The target is DNA-deoxyinosine glycosylase from Dolosicoccus paucivorans.

Target sequence: MERTVIHEFEPIYNKDSRILILGSFPSVVSRESNFYYSHPRNRFWPLMARLLESSPVETVEDKKELLLSHGIALYDACIKAQIVGSMDKDLKVEQLADLEPILQTGHIQKIFCNGQKAYDLTTKQLDQAAIKLPSTSPANARYRMDDLVKEWQQILAYL

Starting binder sequence: YKELARELLDYYSKDSKISDIKLHVFKPFGRYYFDVYYLKNGIRSAAVYYAKDGKLILEERTDD

All structures and outcomes described here are computational predictions, and none has been measured.

The first round introduces Glu60→Arg into the binder, and predicted binding is essentially unchanged. On strand 4, arginine still rests against target Ala139 but loses the glutamate's hydrogen bond to target Ser137. That bond appears dispensable here, and the starting design is retained.

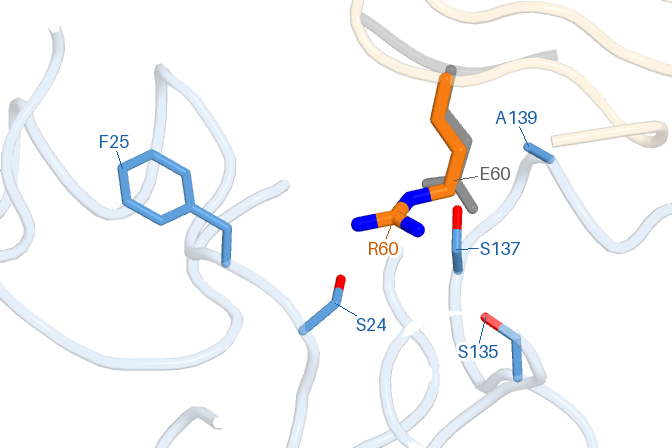
Glu60→Arg near target Ser137 and Ala139, with the old side chain gray, the new one orange and target residues blue. Throughout, dashed lines are the polar contacts of just the one model drawn; the text counts only contacts that most of the models share.

Ile57→Val scores level with the starting design and is set aside. This strand 4 isoleucine lies against target Met1 and Ser86, whereas the shorter valine only grazes target Arg3, Gly85 and Ser86. Close packing here seems to contribute little.

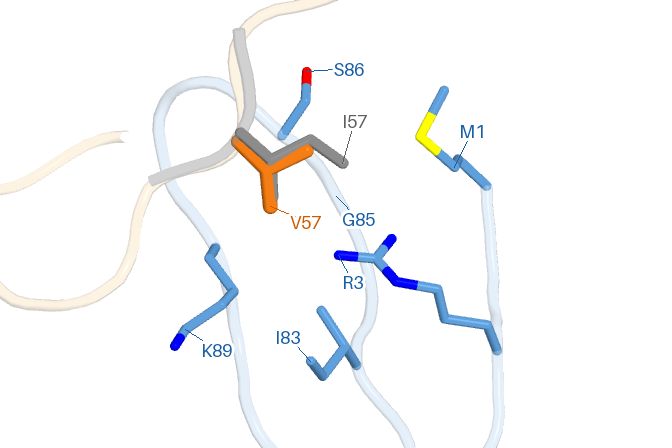
Ile57→Val with target Met1, Arg3, Gly85 and Ser86.

Arg61→Ile, also on strand 4, makes no appreciable difference in silico and is not kept. The salt bridge to target Asp88 disappears, as do the contacts of binder Tyr11. Binder Leu58 gains a backbone hydrogen bond to the same aspartate, which may compensate.

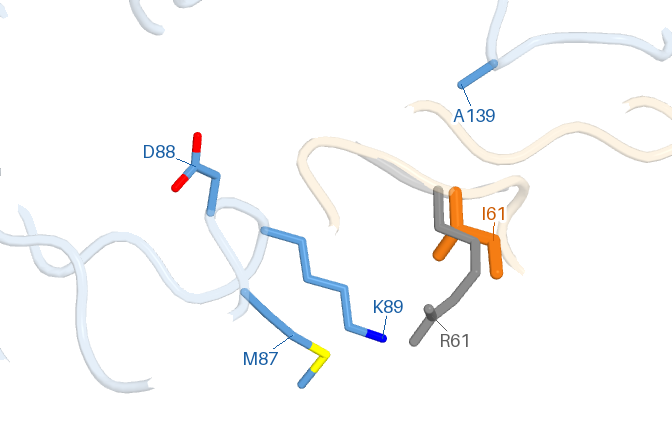
Arg61→Ile beside target Asp88, Lys89 and Ala139.

With Tyr33→Phe + Val48→Asn, expected affinity stays about the same, and the starting design stands. On strand 2, phenylalanine preserves the ring contacts with target Val28 and Val29 but lacks the hydroxyl that bonded to target Glu32. On strand 3, asparagine adds a hydrogen bond to the backbone of target Ala139, possibly offsetting that loss.

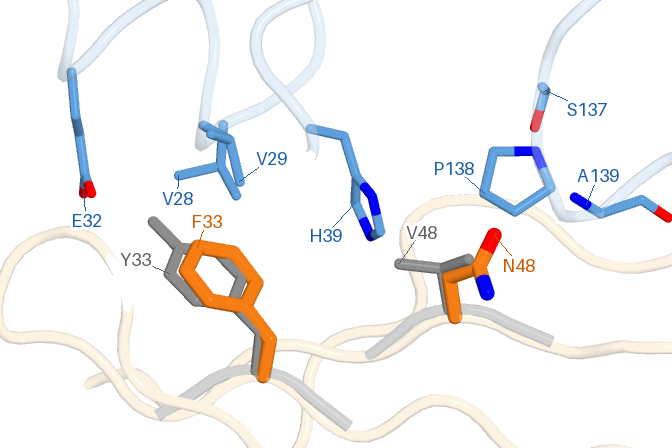
Tyr33→Phe + Val48→Asn among target Val28, Val29, Glu32 and Ala139.

Ile43→Glu + Lys52→Arg is predicted to bind better, and both strand 3 mutations are carried forward. Glutamate maintains the isoleucine's contact with target Arg142 and adds a salt bridge, while position 52 still places a positive charge against target Arg3. The new charge pair is the likelier explanation, although neither mutation is tested alone.

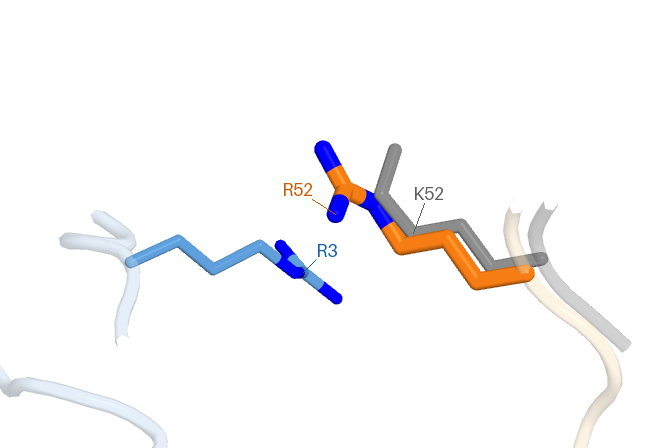
Lys52→Arg next to target Arg3.

Pro28→Leu outperforms the best design so far in silico and is adopted. The strand 1 proline has no steady contact, and leucine only brushes target Val29 and Glu32, while binder Phe29 shifts from the former to the latter. These small changes explain little; removing proline may instead relieve strain in the strand.

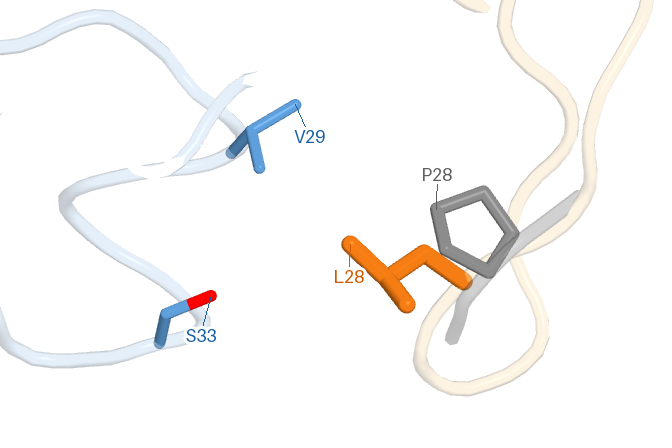
Pro28→Leu near target Val29 and Ser33.

The next round, Phe26→Tyr + Arg44→Asp, is expected to reduce affinity and is discarded. On strand 1, tyrosine exchanges packing against target His39 and Pro40 for a hydrogen bond to the histidine, and binder Asp35 loses its own bond to that residue. On strand 3, aspartate gives up contact with target Arg144 and a bond to the backbone of target Ala141, bonding to target Arg142 instead. Removing a like-charge pairing apparently does not outweigh these losses.

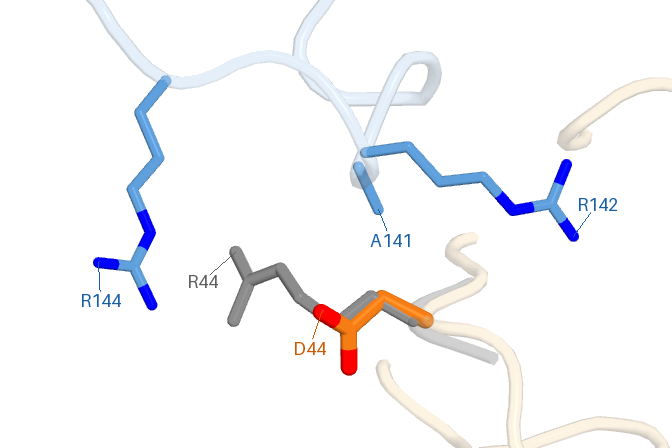
Arg44→Asp with target Ala141, Arg142 and Arg144.

Phe29→Trp + Thr62→Ile leaves predicted binding where it was, so neither loop mutation is kept. Tryptophan stays against target Ser33 but leaves target Glu32. Isoleucine trades a hydrogen bond to the backbone of target Ala139 for packing against that residue and target Asn140. Extra nonpolar bulk seems to offer no net benefit.

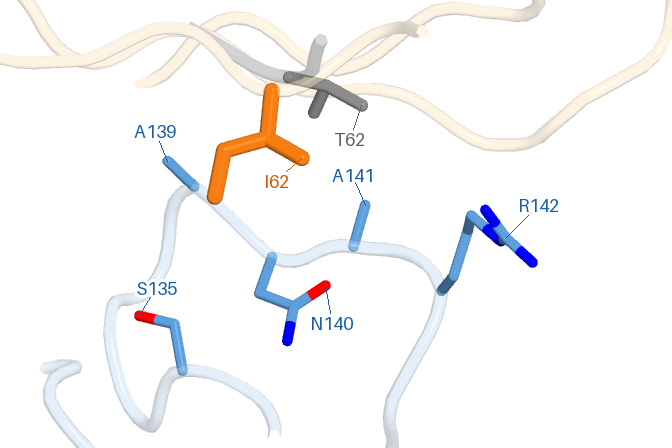
Thr62→Ile beside target Ala139 and Asn140.

Val48→Gln + Tyr49→Phe scores on a par with the best design so far and is dropped. On strand 3, glutamine retains contact with target Pro138 and adds hydrogen bonds to target His39 and Ser137, while either ring at position 49 meets target Met87. The new bonds may merely repay the cost of removing water from the amide.

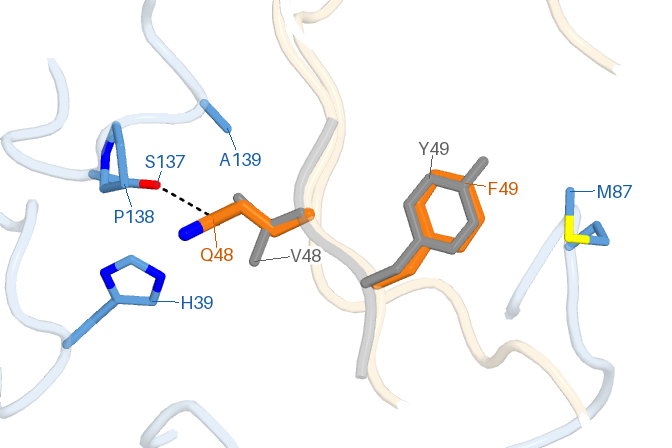
Val48→Gln + Tyr49→Phe among target His39, Met87, Ser137 and Pro138.

Glu59→His + Arg61→Leu is predicted to bind far worse and is rejected. Beforehand, Glu59 lies against target Ser27 and bonds to the backbone of target Val28, while Arg61 pairs with target Asp88. The mutant cannot be placed reliably, so its contacts are unknown. Because Arg61→Ile was tolerated, suspicion falls on losing Glu59, whose carboxylate suits a backbone amide.

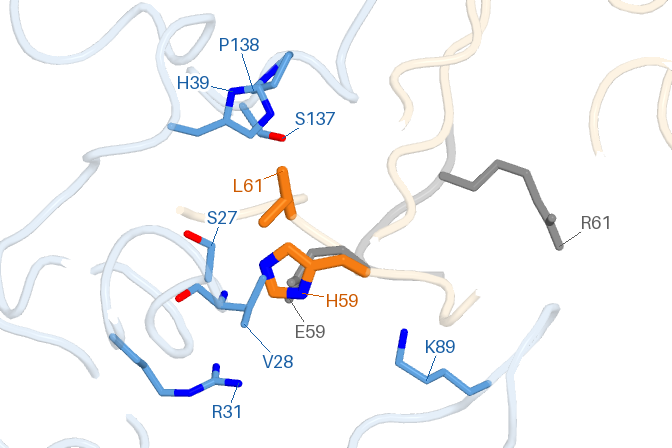
Glu59→His + Arg61→Leu with target Ser27, Val28 and Lys89.

Arg31→Glu + Arg61→Ser is expected to enhance affinity and becomes the best design so far. Binder position 31, on strand 2, loses its contact with target Val28 and its salt bridge to target Glu32, and position 61 loses its bridge to target Asp88. Binder Val48 gains contact with target Ala139, but the contacts hardly account for the improvement. Salt bridges on an exposed surface need not be assets.

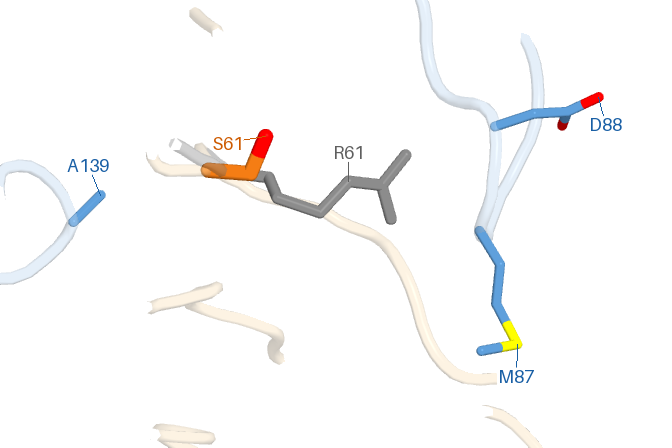
Arg61→Ser near target Met87, Asp88 and Ala139.

Tyr50→Lys scores far below the best design so far, and tyrosine is retained. The strand 3 ring rests on target Val28, whereas the lysine variant yields no dependable model of the complex. A flexible, charged chain probably covers valine poorly, and it may also be repelled by nearby target Arg3.

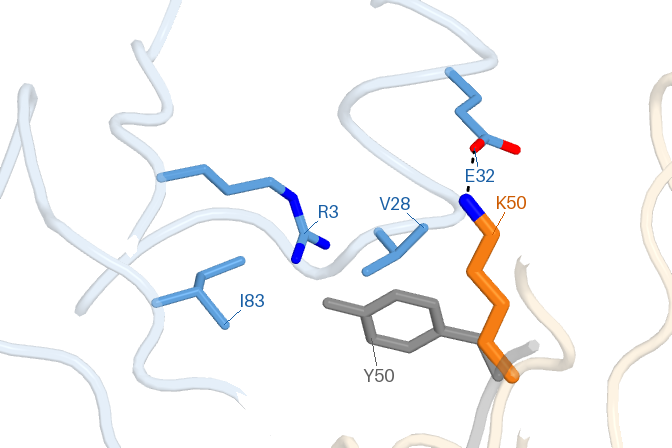
Tyr50→Lys with target Arg3, Val28, Glu32 and Ile83.

Glu60→Thr + Thr62→Tyr underperforms by a wide margin in silico and is not adopted. Hydrogen bonds to target Ser137 and the backbone of target Ala139 both vanish, although tyrosine lies against target Ala139 and Asn140. Binder Arg44 also loses its bond to target Ala141. Each bond was lost harmlessly in earlier rounds, so the combined loss, or these particular replacements, may be responsible.

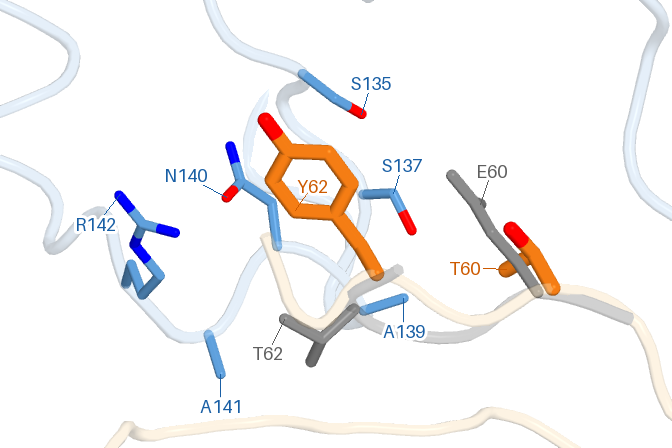
Glu60→Thr + Thr62→Tyr beside target Ser137, Ala139 and Asn140.

For Tyr49→Trp + Glu59→Tyr, predicted binding is worse, and the pair is discarded. Tryptophan loses the contact with target Met87, as do binder Tyr11 and Leu56. Tyr59 lies along target Ser27, Asp88 and Lys89 but lacks the glutamate's bond to the backbone of target Val28. New hydrogen bonds to target Asp88 elsewhere apparently fail to compensate, again suggesting a role for Glu59 without isolating it.

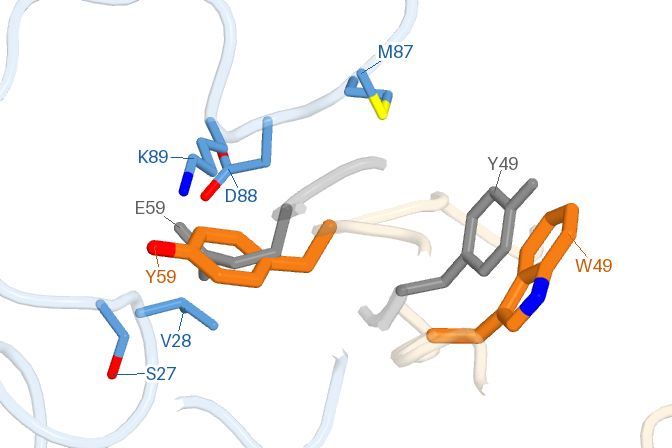
Tyr49→Trp + Glu59→Tyr among target Ser27, Val28, Met87, Asp88 and Lys89.

His24→Leu + Ala46→Gly has no clear effect on expected affinity and is set aside. On strand 1, leucine keeps the histidine's contact with target Arg41 without its hydrogen bond. On strand 3, glycine gives up most of the contact with target Ala139. Binder Tyr37 gains contacts with that target loop as binder Arg44 loses some, perhaps an even exchange.

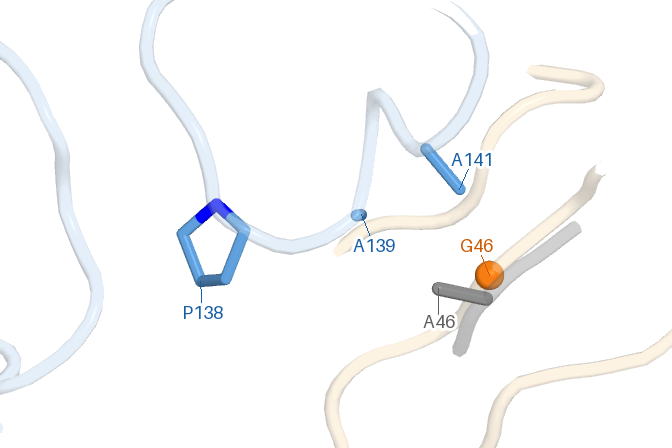
Ala46→Gly near target Pro138, Ala139 and Ala141.

Ile57→Val + Thr62→Ser performs much like the best design so far in silico and is not kept. Valine again loosens the contact with target Ser86, while serine preserves the hydrogen bond to the backbone of target Ala139. Neither deleted methyl group appears important.

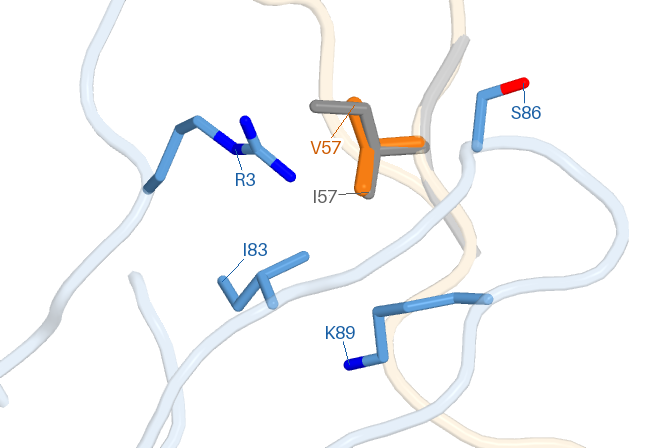
Ile57→Val with target Ile83, Ser86 and Lys89.

His24→Leu + Phe29→Asn scores above the best design so far, and both mutations are carried forward. Leucine again meets target Arg41 without a hydrogen bond. In the loop, asparagine replaces ring contacts with target Glu32 and Ser33 by a hydrogen bond to that glutamate's backbone. Binder Leu58 gains a backbone bond to target Asp88, while binder Tyr11, Tyr49 and Leu56 leave target Met87. Since His24→Leu was part of a neutral pair, asparagine is the more plausible contributor, though this remains an inference.

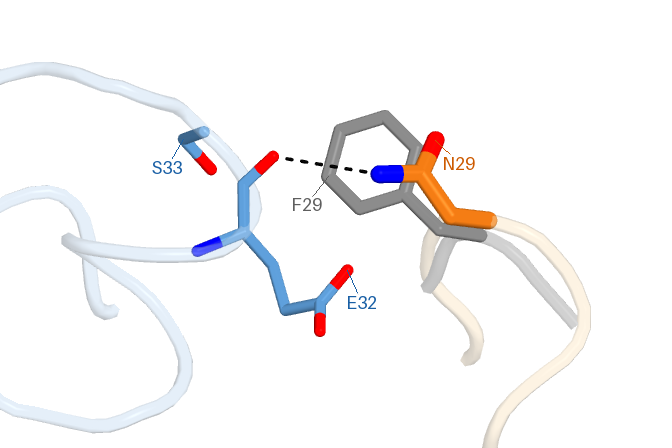
Phe29→Asn beside target Glu32 and Ser33.

Asp35→Lys + Ile57→Leu is expected to reduce affinity sharply and is rejected. On strand 2, Asp35 bonds to target His39 and forms a salt bridge with target Arg41, while Ile57 contacts target Ser86. No trustworthy arrangement emerges for the mutant. Position 57 tolerated valine, so a positive charge facing the target arginine is the likelier cause, although leucine cannot be excluded.

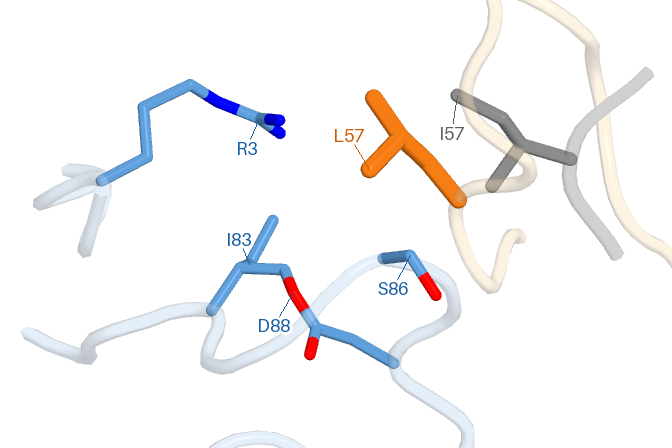
Ile57→Leu near target Arg3, Ile83, Ser86 and Asp88.

The best design overall carries His24→Leu + Pro28→Leu + Phe29→Asn + Arg31→Glu + Ile43→Glu + Lys52→Arg + Arg61→Ser. It is confidently modelled and predicted to bind far better than the starting design.

Final binder sequence: YKELARELLDYYSKDSKISDIKLLVFKLNGEYYFDVYYLKNGERSAAVYYARDGKLILEESTDD

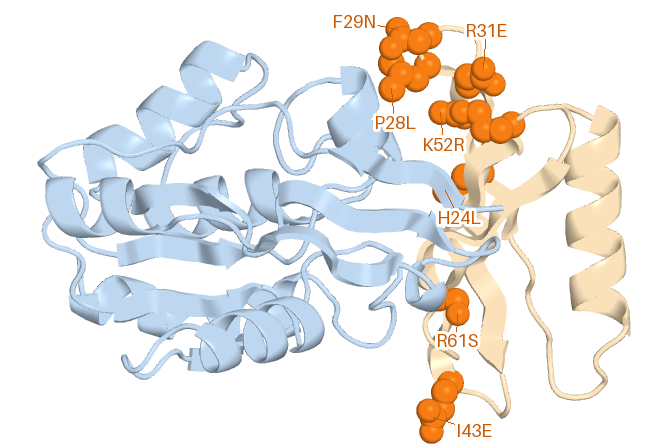
The final complex, with the target pale blue, the binder pale orange and side chains that differ from the start as orange spheres.

The predictions favor a binder sheet that combines acidic side chains with nonpolar packing. Asp35 and Glu43 complement target Arg41 and Arg142, and Glu59 bonds to the backbone of target Val28. Aromatic residues at binder positions 26, 33 and 50, with Leu28, cover target Val28, Val29, His39 and Pro40. Glu60 and a small hydroxyl side chain at position 62 suit target Ser137 and Ala139, while Asn29 suits the backbone of target Glu32. Single mutations support Leu28 and Tyr50; the other preferences rest on paired mutations or modelled contacts.

The predictions disfavor lysine at position 50 and, less certainly, lysine at 35, aromatic replacements for Glu59, and the pairs Phe26→Tyr + Arg44→Asp and Glu60→Thr + Thr62→Tyr. They show no need for the binder's arginines at 31 and 61, and extra hydrogen bonds from position 48 bring no evident reward.